Reading a series of binder edits against a Parabacteroides cytoskeletal protein

The target is a polymer-forming cytoskeletal protein from Parabacteroides, and the chain used here may be only one domain of it.

Target sequence: MKQISNKRTIADVIYDGEQITLKGQVEIDSNTGQVKSVNGDVRLKDGVTFIGNFSMLGININDISYVKYRTDTSELVDEMVQAINNKTIEEA

The site combines three kinds of surface. A helical stretch offers V67, K68, R70, T71, S74, E75, V77, D78, V81 and Q82, which mix greasy, polar and charged side chains. Beside it are strand residues V35 to S37 and G58 to I61, and the loop residues M56, L57 and I64. A binder therefore meets oily patches, the positive charges of K68 and R70, and the negative charges of E75 and D78.

The binder is a 94-residue minibinder, and the edits below fall in its first loop and first two helices.

Starting design: SIEEFSIDELIDLAKKDLRHIARLLLRIFKKTKSPEELKALVVKIYNNVKSEYSKFFDKLVERGEDPEEVEKERKKLFRALEKLLNKLKKEIDQ

Structure prediction before any mutation:
Amino acid sequence: MKQISNKRTIADVIYDGEQITLKGQVEIDSNTGQVKSVNGDVRLKDGVTFIGNFSMLGININDISYVKYRTDTSELVDEMVQAINNKTIEEA
Amino acid sequence: SIEEFSIDELIDLAKKDLRHIARLLLRIFKKTKSPEELKALVVKIYNNVKSEYSKFFDKLVERGEDPEEVEKERKKLFRALEKLLNKLKKEIDQ
């Protein structure tokens, strides 16, 4: 009998902030419900203007004219992760 | 208007970026990874921040800024980030 170990869930996410939107994927540990990783695109509030990428290891902004959004992006990624992790706590 | 960031502003942004992303990563992994593993991840973030912000200094030279002055300020960035990296490593050991 075969068993799958290390189960995990990949969810597509769109997470909106005041100035930017995150569109990507979140990897969730199936046993704990906690975020294991994130990755995706950073877009302006219009949801279509691509300005960079985010991951667990940082934020890549494509052009110096968009550098002003780096702090907003890092704060929004943290907020998204906390929201997911807190939902798991509430459901438990 | 379209304003460029000053070199000091870029350095400040880089420090904030390193601090914030490192603390996010620590929040996620503090209970599942050893101190040595956490330090390695923080070093990866540090290297990524250095690389990303170094590109903006390259852009300043492309736009006509004095290459010697830009290089001096790039080294100032690297020293500031290294100091913060060392502080973050100490926090992990505590």
């Amino acid at each position: 009998m075969k068993q799958i170990s290390n189960k995990r869930t990949i969810a597509d996410v769109i997470y909106d902030g005041e100035q930017i939107t995150l569109k990507g994927q979140v990897e969730i540990d199936s046993n704990t419900g906690q975020v294991k990783s994130v990755n995706g695109d950073v877009r302006l509030k219009d949801g279509v203007t691509f300005i960079g990428n985010f991951s667990m290891l940082g934020i890549n902004i494509n052009d110096i004219s968009y550098v002003k959004y780096r702090t907003d992006t890092s704060e929004l990624v943290d907020e998204m992760v906390q929201a997911i992790n807190n939902k798991t706590i509430e459901e438990a | 208007s379209i304003e460029e960031f000053s070199i000091d502003e870029l350095i400040d942004l880089a420090k904030k970026d390193l601090r914030h992303i490192a603390r996010l990563l620590l929040r996620i992994f503090k209970k599942t990874k050893s101190p040595e593993e956490l330090k390695a991840l923080v070093v990866k973030i540090y290297n990524n921040v250095k690389s990303e912000y170094s590109k903006f200094f390259d852009k300043l030279v492309e736009r006509g800024e004095d290459p010697e002055e830009v290089e001096k300020e790039r080294k100032k960035l690297f020293r500031a980030l290294e100091k913060l990296l060392n502080k973050l490593k100490k926090e992990i050991d505590q």

Structures and outcomes alike are computed, not measured: each effect comes from comparing the interface scores that a structure prediction model gives. Whether any of these designs binds in reality is unknown. The starting design has no pose that can be trusted, so its contacts cannot be read. It serves as the first running best.

The first variant, F5M+I21T+K44R, scores level with the start, which stays the running best. F5 lies in the opening loop, I21 in helix 1 and K44 in helix 2. In the variant, M5 comes only faintly near the target's V67, T21 near its G58 and S74, and R44 near its L57. Contacts this light probably add little.

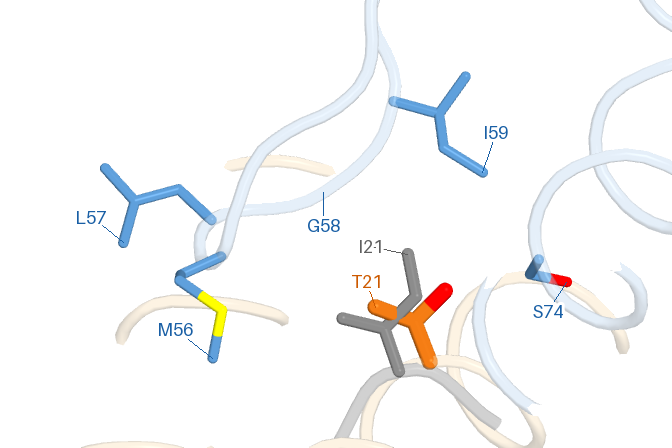
The I21T swap near target residues M56, L57, G58, I59 and S74, with the old side chain gray, the new one orange and the target's residues blue. Dashes in these pictures mark polar contacts in a single prediction; only those that persist from model to model count as bonds in the text.

Next comes F5L+R27M+I45R, and its predicted binding is weaker than the start's, so nothing is carried forward. R27 is in helix 1 and I45 in helix 2. Neither model gives a reliable view of the contacts. One likely cost is that I45R puts a charge where a greasy side chain was, though R27M also removes a charge and the two cannot be separated.

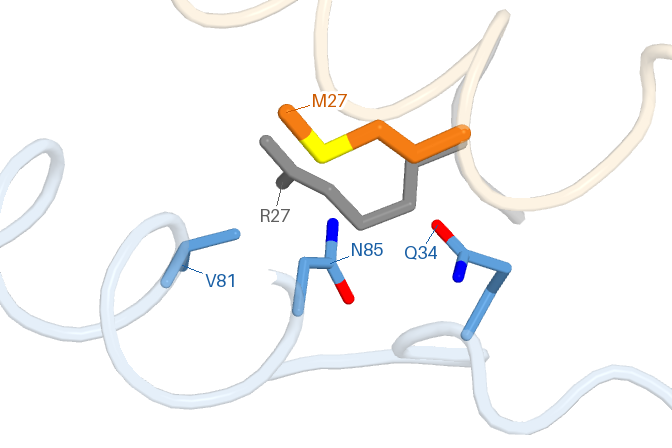
The R27M swap near target residues Q34, V81 and N85, with the old binder laid onto the new pose.

The variant D17S+L24K+E52R scores below the start, which is kept. D17 and L24 are in helix 1, and E52 is in helix 2. The contacts are unreadable before and after, but the charges are clear: two acids disappear and two positive side chains arrive. Facing a site that contains K68 and R70, that shift may be unfavorable.

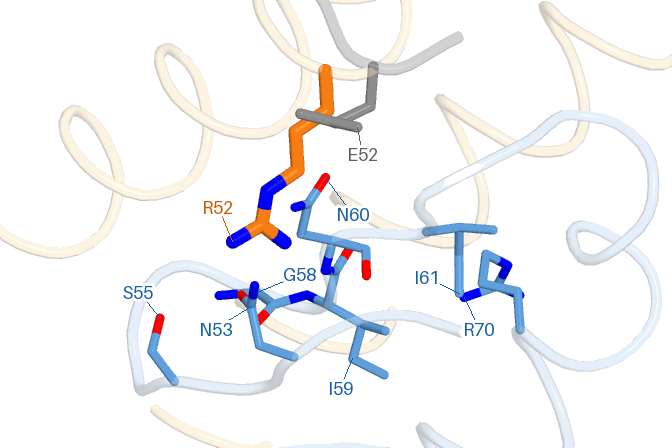
The E52R swap near target residues N53, S55, G58, I59, N60, I61 and R70.

With D17S+Y53L+F56Y, the result is again inferior by the score, and the start remains the running best. Y53 and F56 both sit in helix 2. No dependable contacts explain the drop. D17S again removes a negative charge, which may contribute, but Y53L also gives up an aromatic ring, and the group cannot be split.

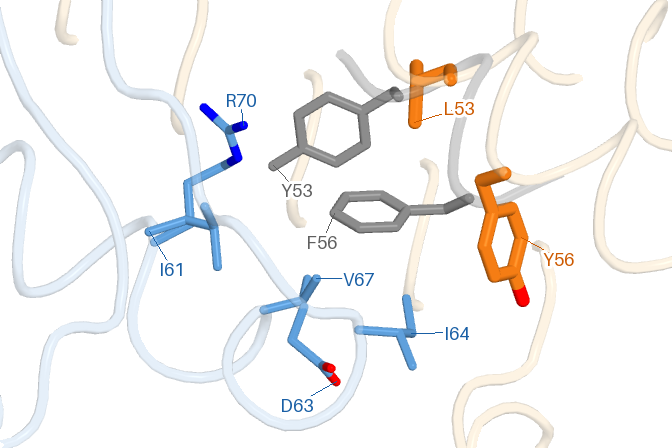
The F56Y and Y53L swaps near target residues I61, D63, I64, V67 and R70.

E4R+L25K+F56N is also predicted to bind more weakly, and the start stands. E4 belongs to the opening loop, L25 to helix 1 and F56 to helix 2. Without a trustworthy pose, only the chemistry can be discussed: L25K and F56N replace greasy side chains with a charged and a polar one, which may weaken hydrophobic packing.

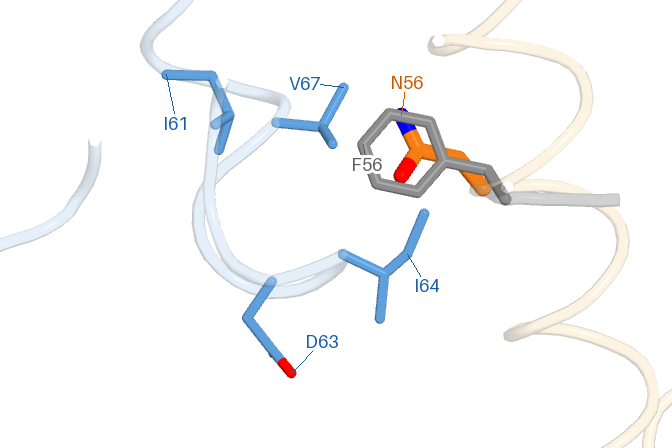
The F56N swap near target residues I61, D63, I64 and V67.

In L13V+D17W+R27Y, all three swaps fall in helix 1, and the variant scores below the start, which is retained. The models show no contacts worth interpreting. D17W and R27Y each exchange a charged side chain for a large aromatic one, so lost charge is a plausible reason, while L13V is a milder change in size.

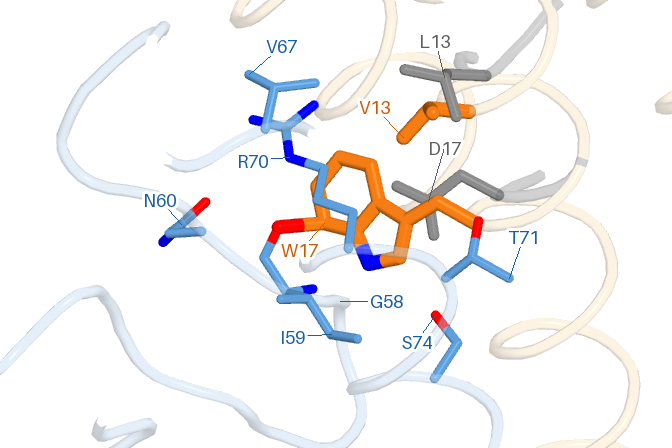
The D17W and L13V swaps near target residues G58, I59, N60, V67, R70, T71 and S74.

F5Y+L24Y+Y53R touches the loop, helix 1 and helix 2 in turn. By the score it is inferior, and the running best does not change. The pose is again too uncertain to compare contacts. L24Y adds bulk and Y53R replaces an aromatic ring with a positive charge; either could hurt, and the result does not say which.

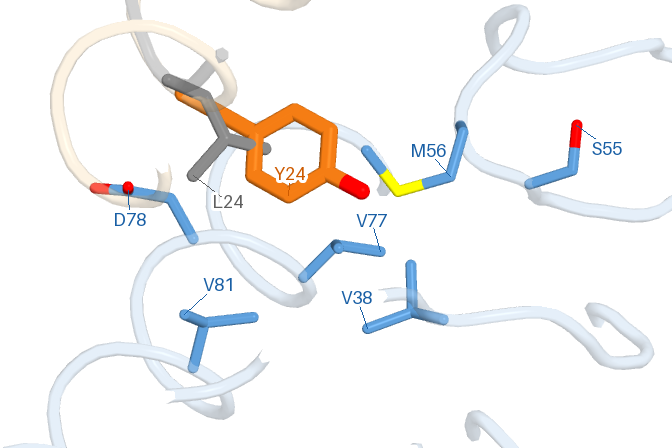
The L24Y swap near target residues V38, S55, M56, V77, D78 and V81.

L24V is a single swap in helix 1, so its effect can be read alone: there is essentially no change in the score, and the start is kept. The contacts remain unresolved on both sides of the comparison. Valine is smaller than leucine but equally greasy, which may be why the model is indifferent here.

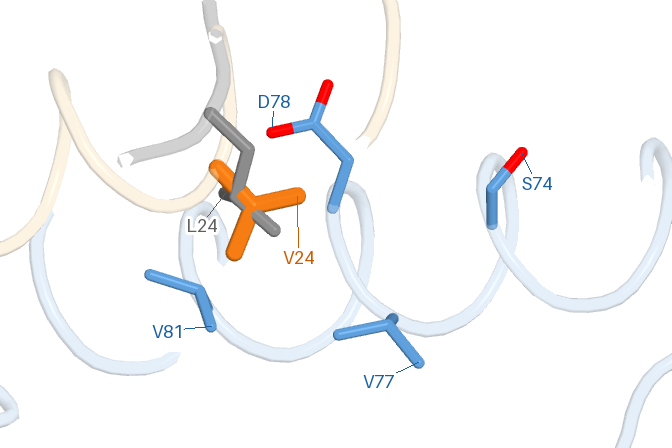
The L24V swap near target residues S74, V77, D78 and V81.

D17F is also a single swap in helix 1. Its predicted binding is weaker, and D17 stays. No reliable contact is seen for either side chain, but this time no partner edit shares the blame. Phenylalanine is larger and has no charge, so the lost negative charge is a reasonable, unproven explanation.

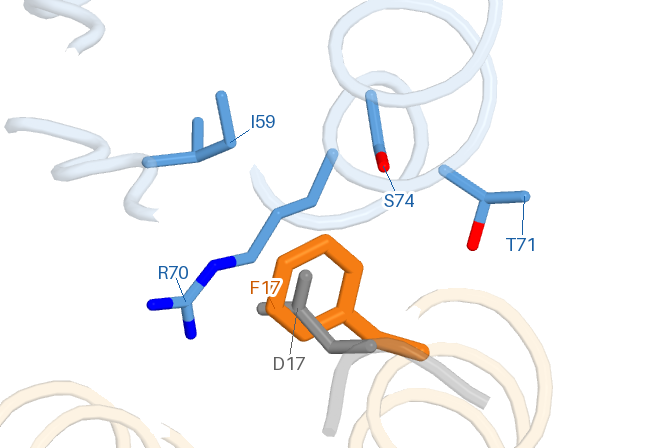
The D17F swap near target residues I59, R70, T71 and S74.

F5W+D17H+R63E scores below the running best, which is still the start. F5 is in the loop, D17 in helix 1 and R63 in helix 2. The contacts offer no explanation. D17H gives up the acid once more, which fits the earlier losses at 17, although R63E also reverses a charge.

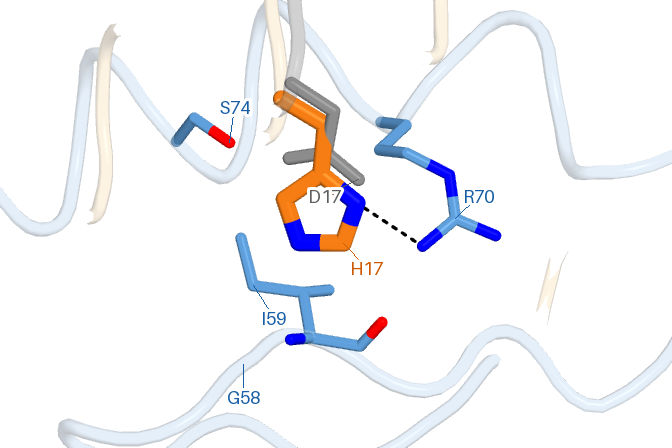
The D17H swap near target residues G58, I59, R70 and S74.

For F5M+L24Q+F29L, the score is worse than the start's, and none of the swaps is kept. L24 and F29 are both in helix 1. Neither model settles on contacts that can be relied on. L24Q puts a polar side chain in place of a greasy one, a likely but unisolated cost.

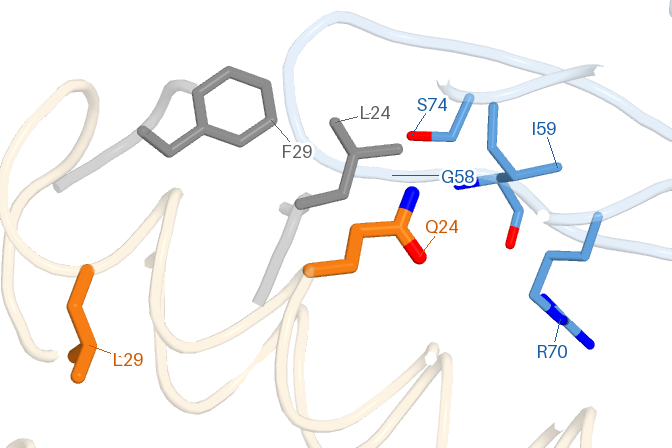
The L24Q and F29L swaps near target residues G58, I59, R70 and S74, with the old binder laid onto the new pose.

E4D+K44D+N48G is predicted to bind less well, leaving the start in place. E4D, in the loop, keeps its charge; K44D and N48G are in helix 2. With no firm contacts to consult, one suspicion is N48G, since glycine removes the side chain and tends to loosen helices, but K44D also reverses a charge.

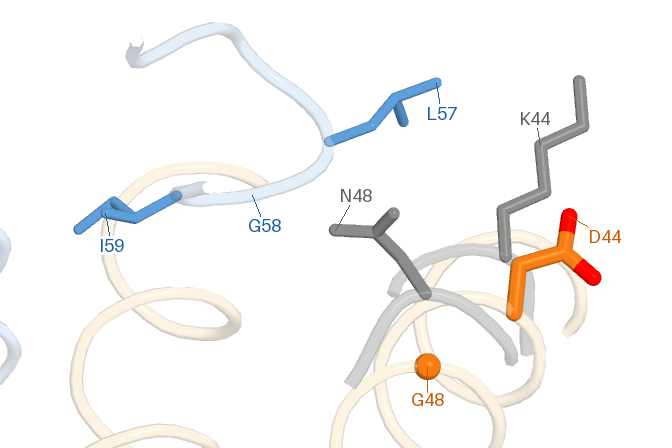
The N48G and K44D swaps near target residues L57, G58 and I59.

L13M+I21Q+E52D scores far above the start and becomes the running best. The first two positions are in helix 1, the third in helix 2. The pose is now clear enough to read: M13 rests against the target's K68 and its backbone hydrogen-bonds to T71, Q21 lies against I59 and S74, and D52 forms a salt bridge with R70. Opposite charges suit that last pairing, but E52 was acidic too, so the gain cannot be assigned to any one swap.

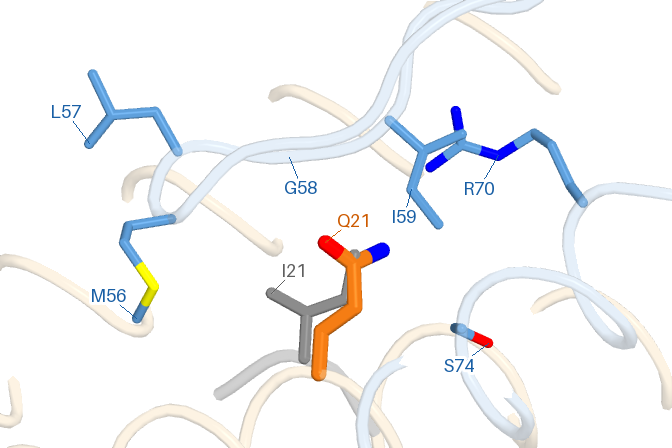
The I21Q swap near target residues M56, L57, G58, I59, R70 and S74.

Built on that design, I2V+F5Y+Y53Q is inferior by the score, and the running best stays. In the loop, I2's faint touch on the target's I64 disappears with V2, while Y5 keeps F5's contact with K68, adds V67 and hydrogen-bonds to the backbone of K68. In helix 2, Y53 had lain against V67 and R70 and hydrogen-bonded to T71; Q53 reaches only R70, which it also hydrogen-bonds. M13's backbone bond to T71 is lost as well. Losing the aromatic ring at 53 may outweigh the gains at 5.

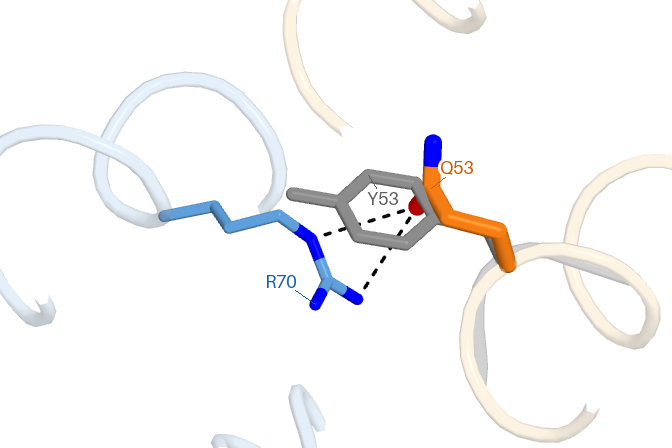
The Y53Q swap near target residue R70, with the old binder laid onto the new pose.

H20A, a single swap in helix 1, scores far above the running best and replaces it. Oddly, A20 lies against the same target residues as H20 did, S74 and E75, and elsewhere Y53 loses its contacts with R70 and T71. The listed contacts therefore do not explain the gain. Perhaps the smaller side chain lets the helix fit more comfortably.

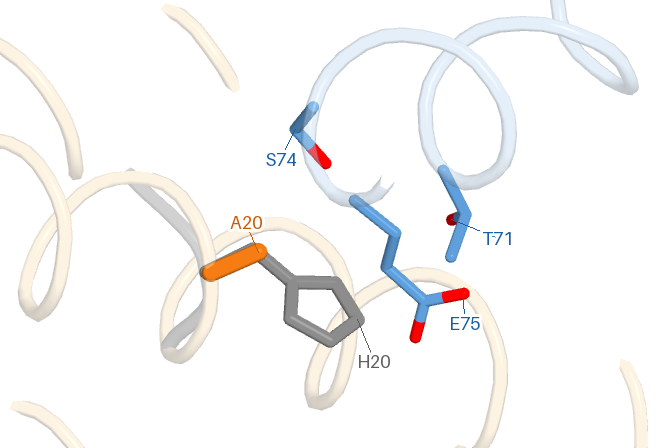
The H20A swap near target residues T71, S74 and E75.

Q21H+L24S+K59G has much weaker predicted binding, and the running best is unchanged. In helix 1, H21 keeps Q21's contact with the target's S74 and adds G58. L24 had covered M56, V77 and V81; S24 instead hydrogen-bonds to D78. In helix 2, K59 had lain along I64, and G59 touches nothing consistently. M13 also loses K68 and its backbone bond to T71. The lost greasy cover at 24 is a likely contributor, but the swaps are not separated.

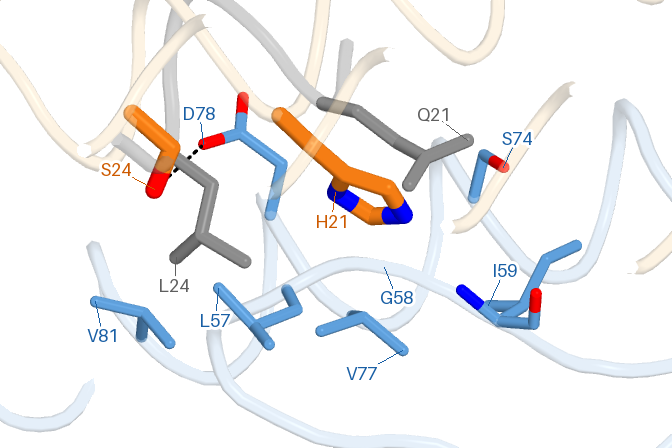
The Q21H and L24S swaps near target residues L57, G58, I59, S74, V77, D78 and V81.

I2V+F5Y+L24V is superior by the score, a plain gain rather than a large one, and it becomes the running best. I2 had touched the target's I64 and S65, and V2 has no lasting contact. Y5 stays against K68, as F5 did. V24 gives up M56 and V81, keeps V77 and meets D78, while F56 gains V67. These contacts do not clearly account for the improvement, and no swap can take the credit alone.

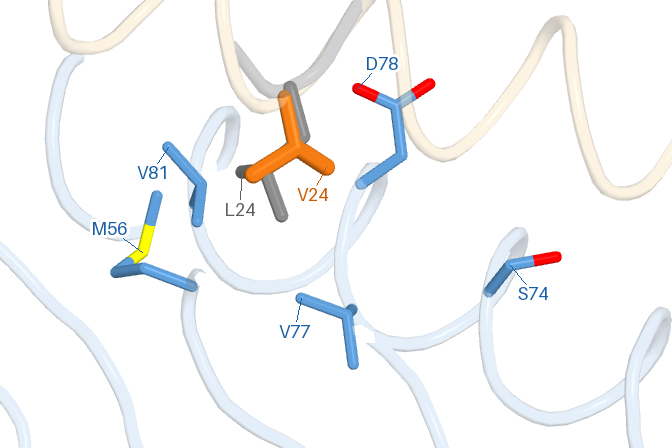
The L24V swap near target residues M56, S74, V77, D78 and V81.

F56Y, a single swap in helix 2, scores about the same as the running best, which is kept. F56 lies against the target's I64 and V67; Y56 holds V67 but loses I64, while K16 gains a contact with T71. Tyrosine keeps the aromatic ring and adds a polar group, a modest change that may explain the even result.

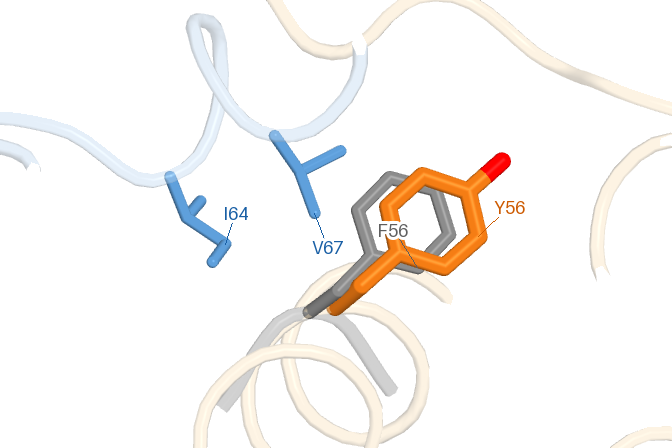
The F56Y swap near target residues I64 and V67.

The overall best is therefore the I2V+F5Y+L24V variant, which also carries L13M, I21Q, E52D and H20A. It scores far above the start.

Final design: SVEEYSIDELIDMAKKDLRAQARVLLRIFKKTKSPEELKALVVKIYNNVKSDYSKFFDKLVERGEDPEEVEKERKKLFRALEKLLNKLKKEIDQ

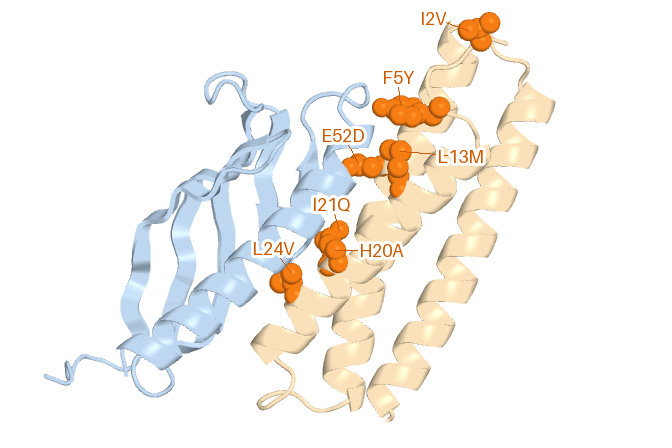
The whole final complex, with the target pale blue, the binder pale orange and the side chains that differ from the start shown as orange spheres.

What does this target want from a binder? In the final model, helix 1 supplies much of the charge matching. D17 pairs with the target's R70, while R23 and R27 pair with D78. The predictions favor an acid at 17: D17F alone scores worse, and every group that replaced D17 does too. An acid at 52 also suits R70, and the one group that placed arginine there did worse, though other swaps came with it.

Between those charges, the site favors compact or greasy side chains. Alanine at 20 is the best-supported choice, since H20A was tested alone. At 24, beside V77, valine looks acceptable, whereas lysine, glutamine, serine and tyrosine appeared only in weaker groups. Glutamine at 21 fits against I59 and S74 and arrived with a large gain, but it was never isolated. I28 and F29 cover the greasy M56.

Helix 2 covers the other side. I45 meets L57, N48 hydrogen-bonds to R70 and the backbone of I59, and Y53 and F56 lie against V67. An aromatic at 53 seems worth keeping, because leucine, arginine and glutamine all appeared in weaker groups; at 56, phenylalanine and tyrosine score alike. Position 5 remains unsettled, since tyrosine appears in both weaker and stronger groups.

So the predictions favor keeping the acids that face R70, the arginines that face D78 and a modest greasy side chain at 24, and avoiding bulk at 20 or polar replacements where the target is oily.